The target was an IS200/IS605 family transposase from an unclassified Prevotella.

Target sequence: MSKVFALYHIVFATSRRQPSLHGIDRQSFHRVIVNIAGEKNSKVFCINSVDDHLHLLVNLSATVSLSAFMNAIKAKSSSWVKHHSNSKTFTSWCSGYYACTVSPSMMKKSIAYIESQQEHHQRMNFDNEMRRIFEKLGLEYHPDELT

Starting minibinder: SESEEEEEEEEEEKEQLLFLETLKDLVKRNYNKGARKAKDPKDKAELKKIFEELMKLIKKMMGEKLASEEEWERLSDLWGRFANLYYGILAKNQ

Structure prediction before any mutation:
Amino acid sequence: MSKVFALYHIVFATSRRQPSLHGIDRQSFHRVIVNIAGEKNSKVFCINSVDDHLHLLVNLSATVSLSAFMNAIKAKSSSWVKHHSNSKTFTSWCSGYYACTVSPSMMKKSIAYIESQQEHHQRMNFDNEMRRIFEKLGLEYHPDELT
Amino acid sequence: SESEEEEEEEEEEKEQLLFLETLKDLVKRNYNKGARKAKDPKDKAELKKIFEELMKLIKKMMGEKLASEEEWERLSDLWGRFANLYYGILAKNQ
């Protein structure tokens, strides 16, 4: 079968984890991300964001590298946040990102996790969230790598 | 070996079905929310049309052992159109 369903769970954060997405029109921001992904022939299944980071579940196009996709997402959404949102504090995204493939058997759990971010963020900051994600993969999380 | 090939095909069929079942549930849920939130009757009608086409395709593919490449391409196109409209409807409610 020559189909490509490369589902990625992607996470990236604002520079130095500043809550610089506070007060923006969240649904318009999500639509912007979905539109940029569509320009890269990629299909967003789920998106959520809080004041200092976002989660994305996306089927990445077979014709687009993850690096090219992430460059486009970050550059164009940064421009939108700076020029078309209500943010007064946004400067940039962190240079890094988390990305991991999602199997069909994990897809439902991943969607539920992504959608619960507002509840999750009430008690947990970004670094603690990433540490838990890395622990489930059997990896160590080093906060300096996503600054 | 022939036994290893059969195990790989069965696993691929299982993964296909799991994906399609999850997608079916996601499409139904997002349709219900999008239809409720749609302020423009044209958006609501278009969402319903794409939803019905998408559900029909998903159910057909779930009844097959392995869906064809053409079916996967059509599924990807329909989902992309559905997602764009859905997130657009949510954005208009801000």

All structures and binding outcomes here were predicted by computation, and none was measured in an assay.

## Variant 1

G80→R/Y87→W/L90→A altered the binder's helix 3, where G80 grazed target K43, Y87 lay against V34 and I47, and L90 met Q27. By the model's reckoning, the variant bound far more weakly than the starting design, which remained the working design. It could not be placed reliably on the target, leaving the cause unresolved.

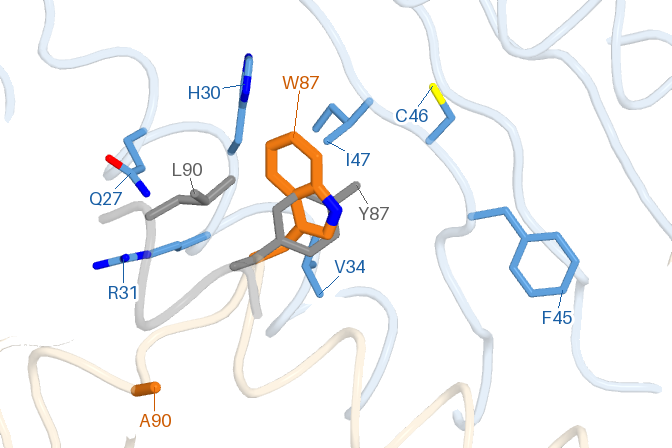
Y87→W and L90→A near target Q27, V34 and I47, with old side chains gray, new ones orange and target residues blue. The close-ups each come from a single predicted structure, whose polar contacts are dashed; the discussion ignores those that don't recur across predictions.

## Variant 2

L18→I changed a helix 1 leucine that rested on target S105. The target was predicted to find this an essentially unchanged partner. Isoleucine touched neighboring P104 instead, apparently trading one small contact for another, and was not kept.

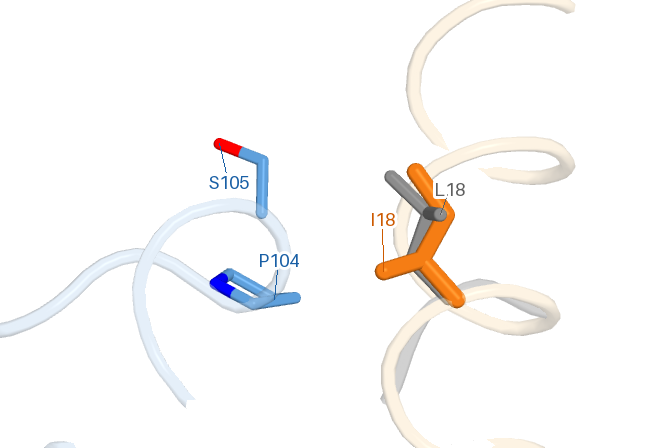
L18→I beside target P104 and S105.

## Variant 3

L26→F/E69→K/W72→D spanned helices 1 and 3. L26 had packed against target F45, E69 had brushed S2, and W72 had covered K3 and F5. Computed binding was much weaker. Although F26 added target I111, K69 made no lasting contact and D72 only skimmed K3. Losing the aromatic cover over F5 may have been costly, but no mutation was tested separately.

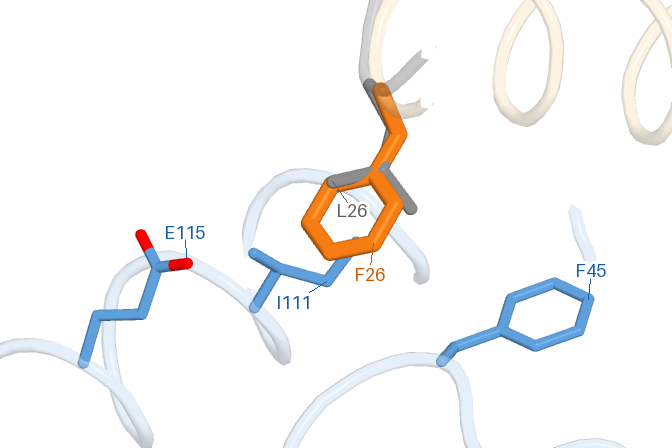
L26→F with target F45, I111 and E115.

## Variant 4

T22→S removed a methyl group from a helix 1 residue lying against target M107 and K108. Predicted affinity stayed near that of the working design. Serine preserved both contacts, suggesting that the methyl was dispensable, but the mutation was not adopted.

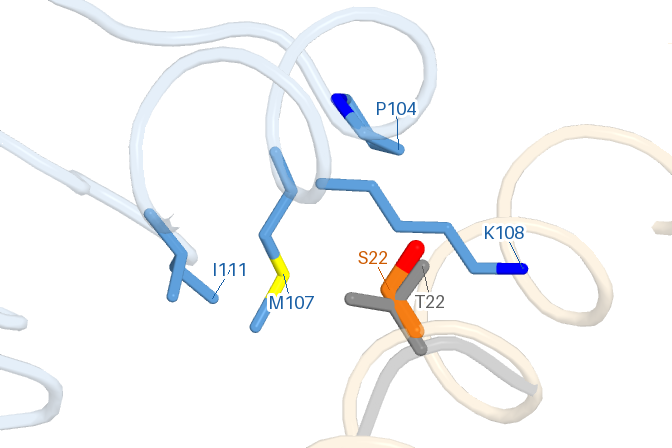
T22→S beside target M107 and K108.

## Variant 5

L90→A, this time alone, shortened the side chain resting on target Q27. The model judged it a far weaker binder than the working design. Alanine still touched Q27, and binder E15 lost target P104, as it had harmlessly in variant 4, so the contacts did not explain the drop. This mutation could have sufficed for the loss in variant 1.

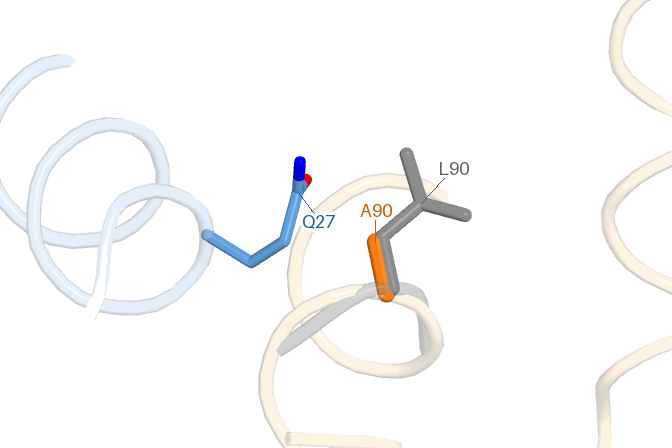
L90→A next to target Q27.

## Variant 6

E12→W/T22→L/L90→Y enlarged three binder residues. E12 had formed a salt bridge with target K3, while T22 met M107 and K108, and L90 met Q27. The target was expected to find this a much looser partner. No dependable binding arrangement emerged. Tryptophan could not replace the salt bridge, and the added bulk may have caused crowding.

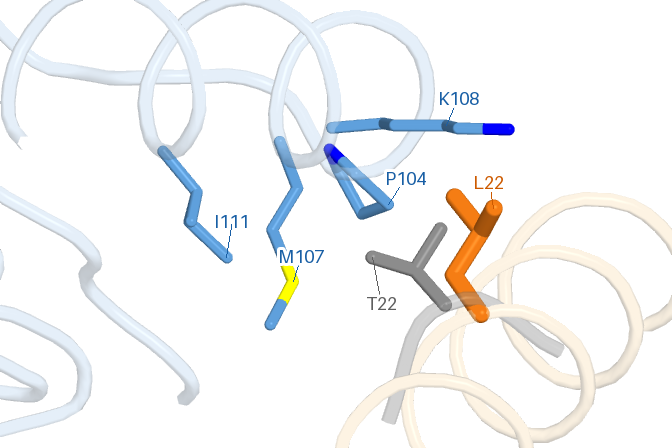
T22→L among target P104, M107, K108 and I111.

## Variant 7

W79→Y replaced a helix 3 tryptophan that lay across target K43 and F45 and hydrogen-bonded to the backbone of V44. The computation gave tighter binding, and this became the working design. Tyrosine retained those interactions and also packed against V44. Its smaller ring probably fitted the strand more closely while still offering a hydrogen-bonding group.

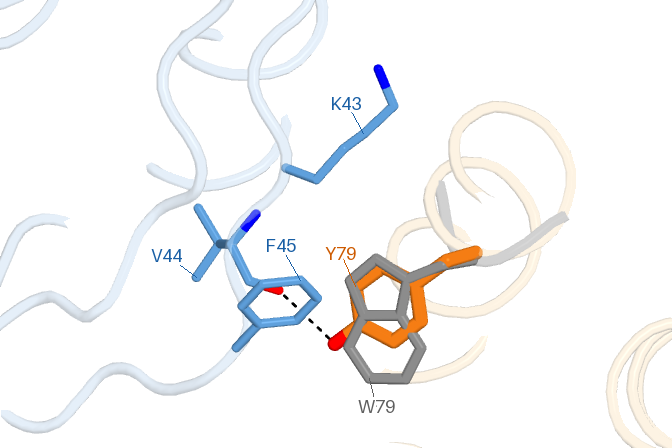
W79→Y against target K43, V44 and F45.

## Variant 8

F19→E/A67→L/E69→L changed helix 1, a loop and helix 3. F19 had sat among target F5, F45, P104 and M107, with A67 just reaching K3 and E69 touching M1. Predicted affinity fell far below that of the working design. E19 formed a salt bridge with target K3 but lost F45 and M107. L67 made no steady contact, and L69 spread over the target's first three residues. Replacing a ring with a charge in a hydrophobic patch was the likeliest cause.

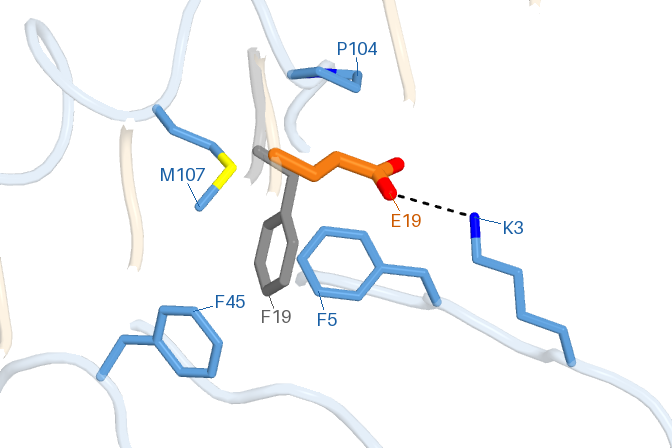
F19→E among target K3, F5, F45, P104 and M107.

## Variant 9

E15→L/T22→F/Y87→W added hydrophobic surface where E15 had touched target P104, T22 had met M107 and K108, and Y87 had covered V34 and I47. As modelled, the variant was a much weaker binder. Yet L15 kept P104, F22 exchanged K108 for F45 and I111, and W87 added V44 and F45. The larger rings may have disturbed the fit, since binder F19 lost target P104, but the wider contacts left the result largely unexplained.

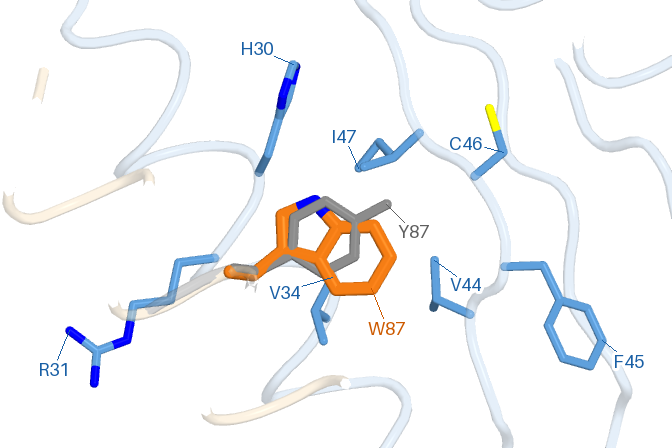
Y87→W with target V34, V44, F45 and I47.

## Variant 10

L90→V shortened the helix 3 leucine on target Q27 by one carbon. The target was predicted to hold this partner about as tightly as the working design, which stayed in place. Valine still packed against Q27. Given the alanine result, the position seemed to need some bulk, though not leucine specifically.

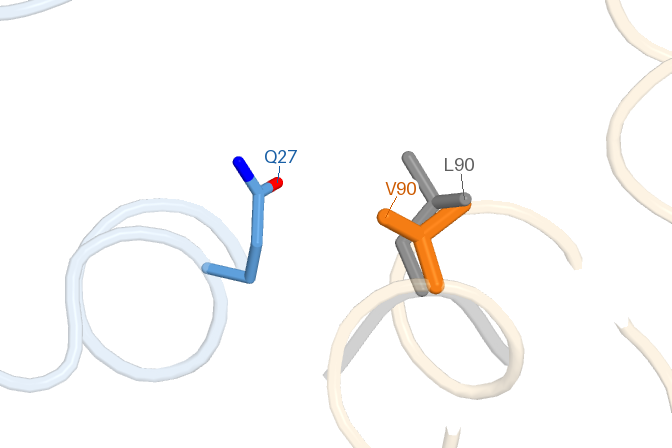
L90→V next to target Q27.

## Variant 11

Q94→N shortened the binder's last residue, which lay against target D25 and Q27. Computed binding was essentially unaltered, and the mutation was set aside. Asparagine kept Q27 and hydrogen-bonded to target D25. Such a bond at an exposed chain end competes with water, which may explain the lack of gain.

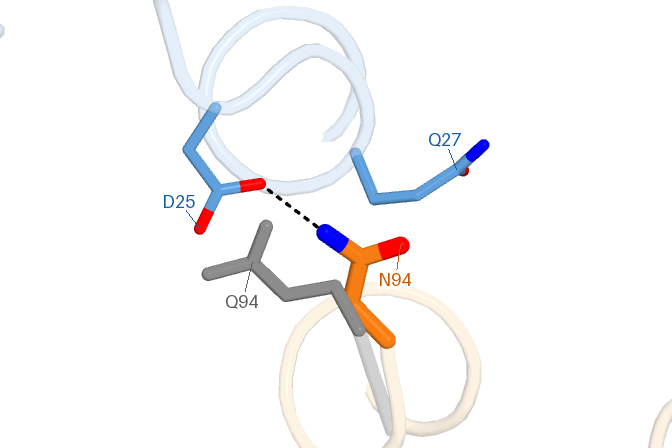
Q94→N beside target D25 and Q27.

## Variant 12

E15→I/R29→A/Y79→R replaced a contact with target P104, a salt bridge to E115 and the ring on K43, V44 and F45, respectively. Predicted affinity was greatly diminished. The binder sat differently, with I15 against target F5, F45 and N59, A29 disengaged, and R79 bonding to E115 and the F45 backbone. Removing two anchors together probably allowed the shift.

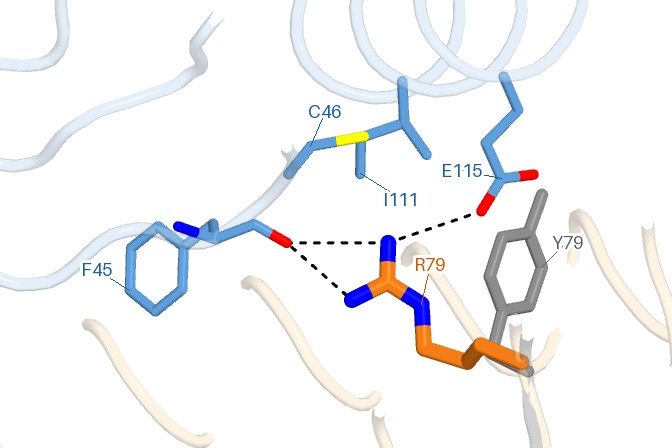
Y79→R near target F45 and E115, with the old binder superimposed on the new pose.

## Variant 13

L18→D/S76→D/Q94→N introduced two acids and shortened the terminal side chain. L18 had by now rested on both target P104 and S105, S76 had grazed K43, and Q94 had touched D25 and Q27. By the model's reckoning, this was a stronger binder, and it became the working design. D18 kept both contacts, D76 formed a salt bridge with target K43, and N94 again hydrogen-bonded to target D25. Because Q94→N alone had been neutral, the acids probably contributed. The salt bridge was the most evident explanation, although it was never isolated.

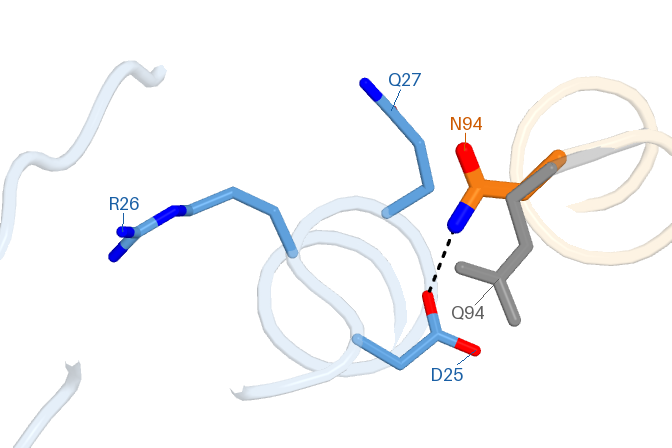
Q94→N with target D25, R26 and Q27.

## Variant 14

L66→V changed a binder loop residue that had no persistent contact with the target. The target was expected to find it an equivalent partner, and it was not carried forward. Valine only brushed target K3, probably too peripheral a contact to matter.

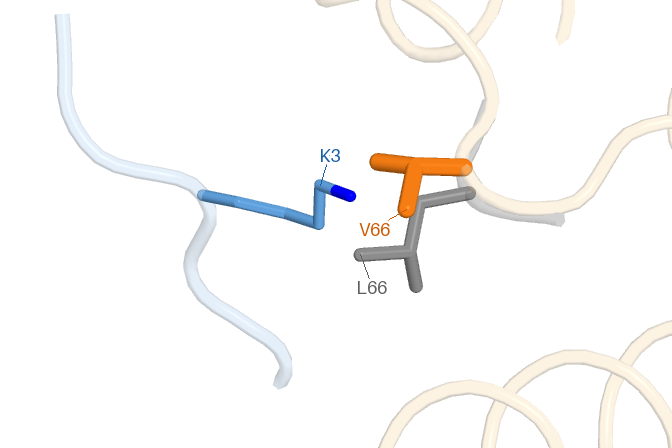
L66→V near target K3.

## Variant 15

F19→M/L26→E/D76→E altered three contacts. F19 had nestled among target F5, L7, F45, P104 and M107, L26 had covered F45 and I111, and D76 had paired with K43. The calculation returned much weaker binding. With no trustworthy model of the complex, the cause was uncertain, but losing a ring and adding a charge beside target F45 plausibly disrupted the hydrophobic center.

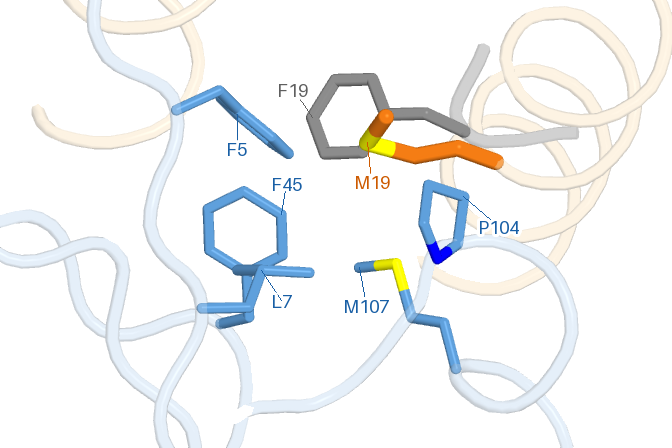
F19→M among target F5, L7, F45, P104 and M107.

## Variant 16

L26→M/R29→E/A91→T changed the leucine on target F45 and I111, the arginine paired with E115, and the alanine against Q27 and R31. Predicted affinity dropped sharply from the working design. M26 and T91 preserved their contacts, whereas E29 placed a negative charge close to target E115. Turning attraction into repulsion was the likely cause.

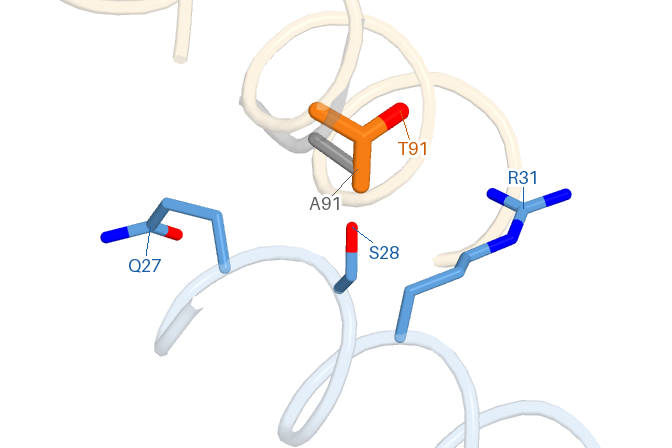
A91→T beside target Q27, S28 and R31.

## Variant 17

F19→Y/L23→A/L90→M changed the ring in the target's hydrophobic patch and the leucines on target F45 and Q27. The model rated the variant about level with the working design, and it was not adopted. Y19 lost target P104 but kept its other neighbors and hydrogen-bonded to N59. A23 and M90 made only slight contact, while binder D76 switched its salt bridge from target K43 to K3. The new interactions may have offset the lost packing.

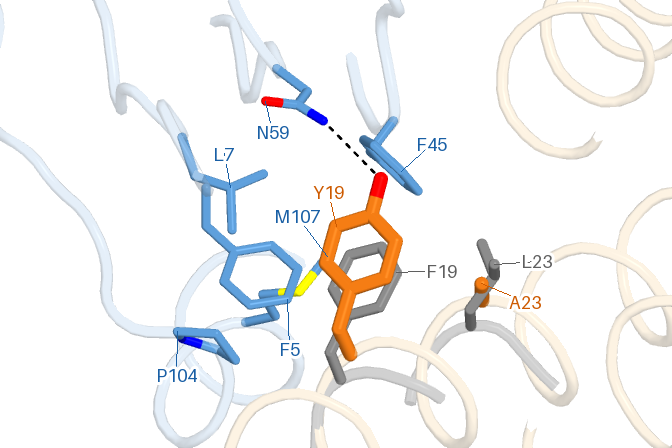
F19→Y and L23→A near target F5, L7, F45, N59 and M107.

## The final design

The best design was variant 13, carrying L18→D/S76→D/W79→Y/Q94→N. It was predicted to bind more tightly than the starting design, with a confidently modelled interface.

Final sequence: SESEEEEEEEEEEKEQLDFLETLKDLVKRNYNKGARKAKDPKDKAELKKIFEELMKLIKKMMGEKLASEEEWERLDDLYGRFANLYYGILAKNN

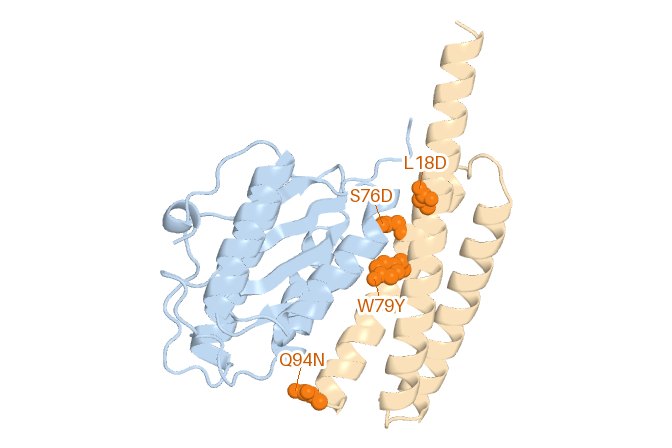
The final complex, with the target pale blue, the binder pale orange and side chains that differ from the start as orange spheres.

The predictions favored hydrophobic cover around target F5, F45 and M107, supplied by an aromatic ring at binder position 19 together with L26 and W72. Tyrosine at binder position 79, against target K43, V44 and F45, gave the only gain traceable to one mutation. Farther along helix 3, Y87 covered target V34 and I47, and position 90 preferred more bulk than alanine against Q27.

Around this center, the favored design matched charges: binder E12 with target K3, binder D25 with target K108, binder R29 with target E115, and binder D76 with target K43. Binder positions 18, 22, 66 and 94 tolerated conservative changes.

The predictions argued most directly against alanine at binder position 90. Evidence from combined mutations also weighed against acids at 19, 26 or 72, removal or reversal of the charge at 29, and larger side chains at 22 or 87.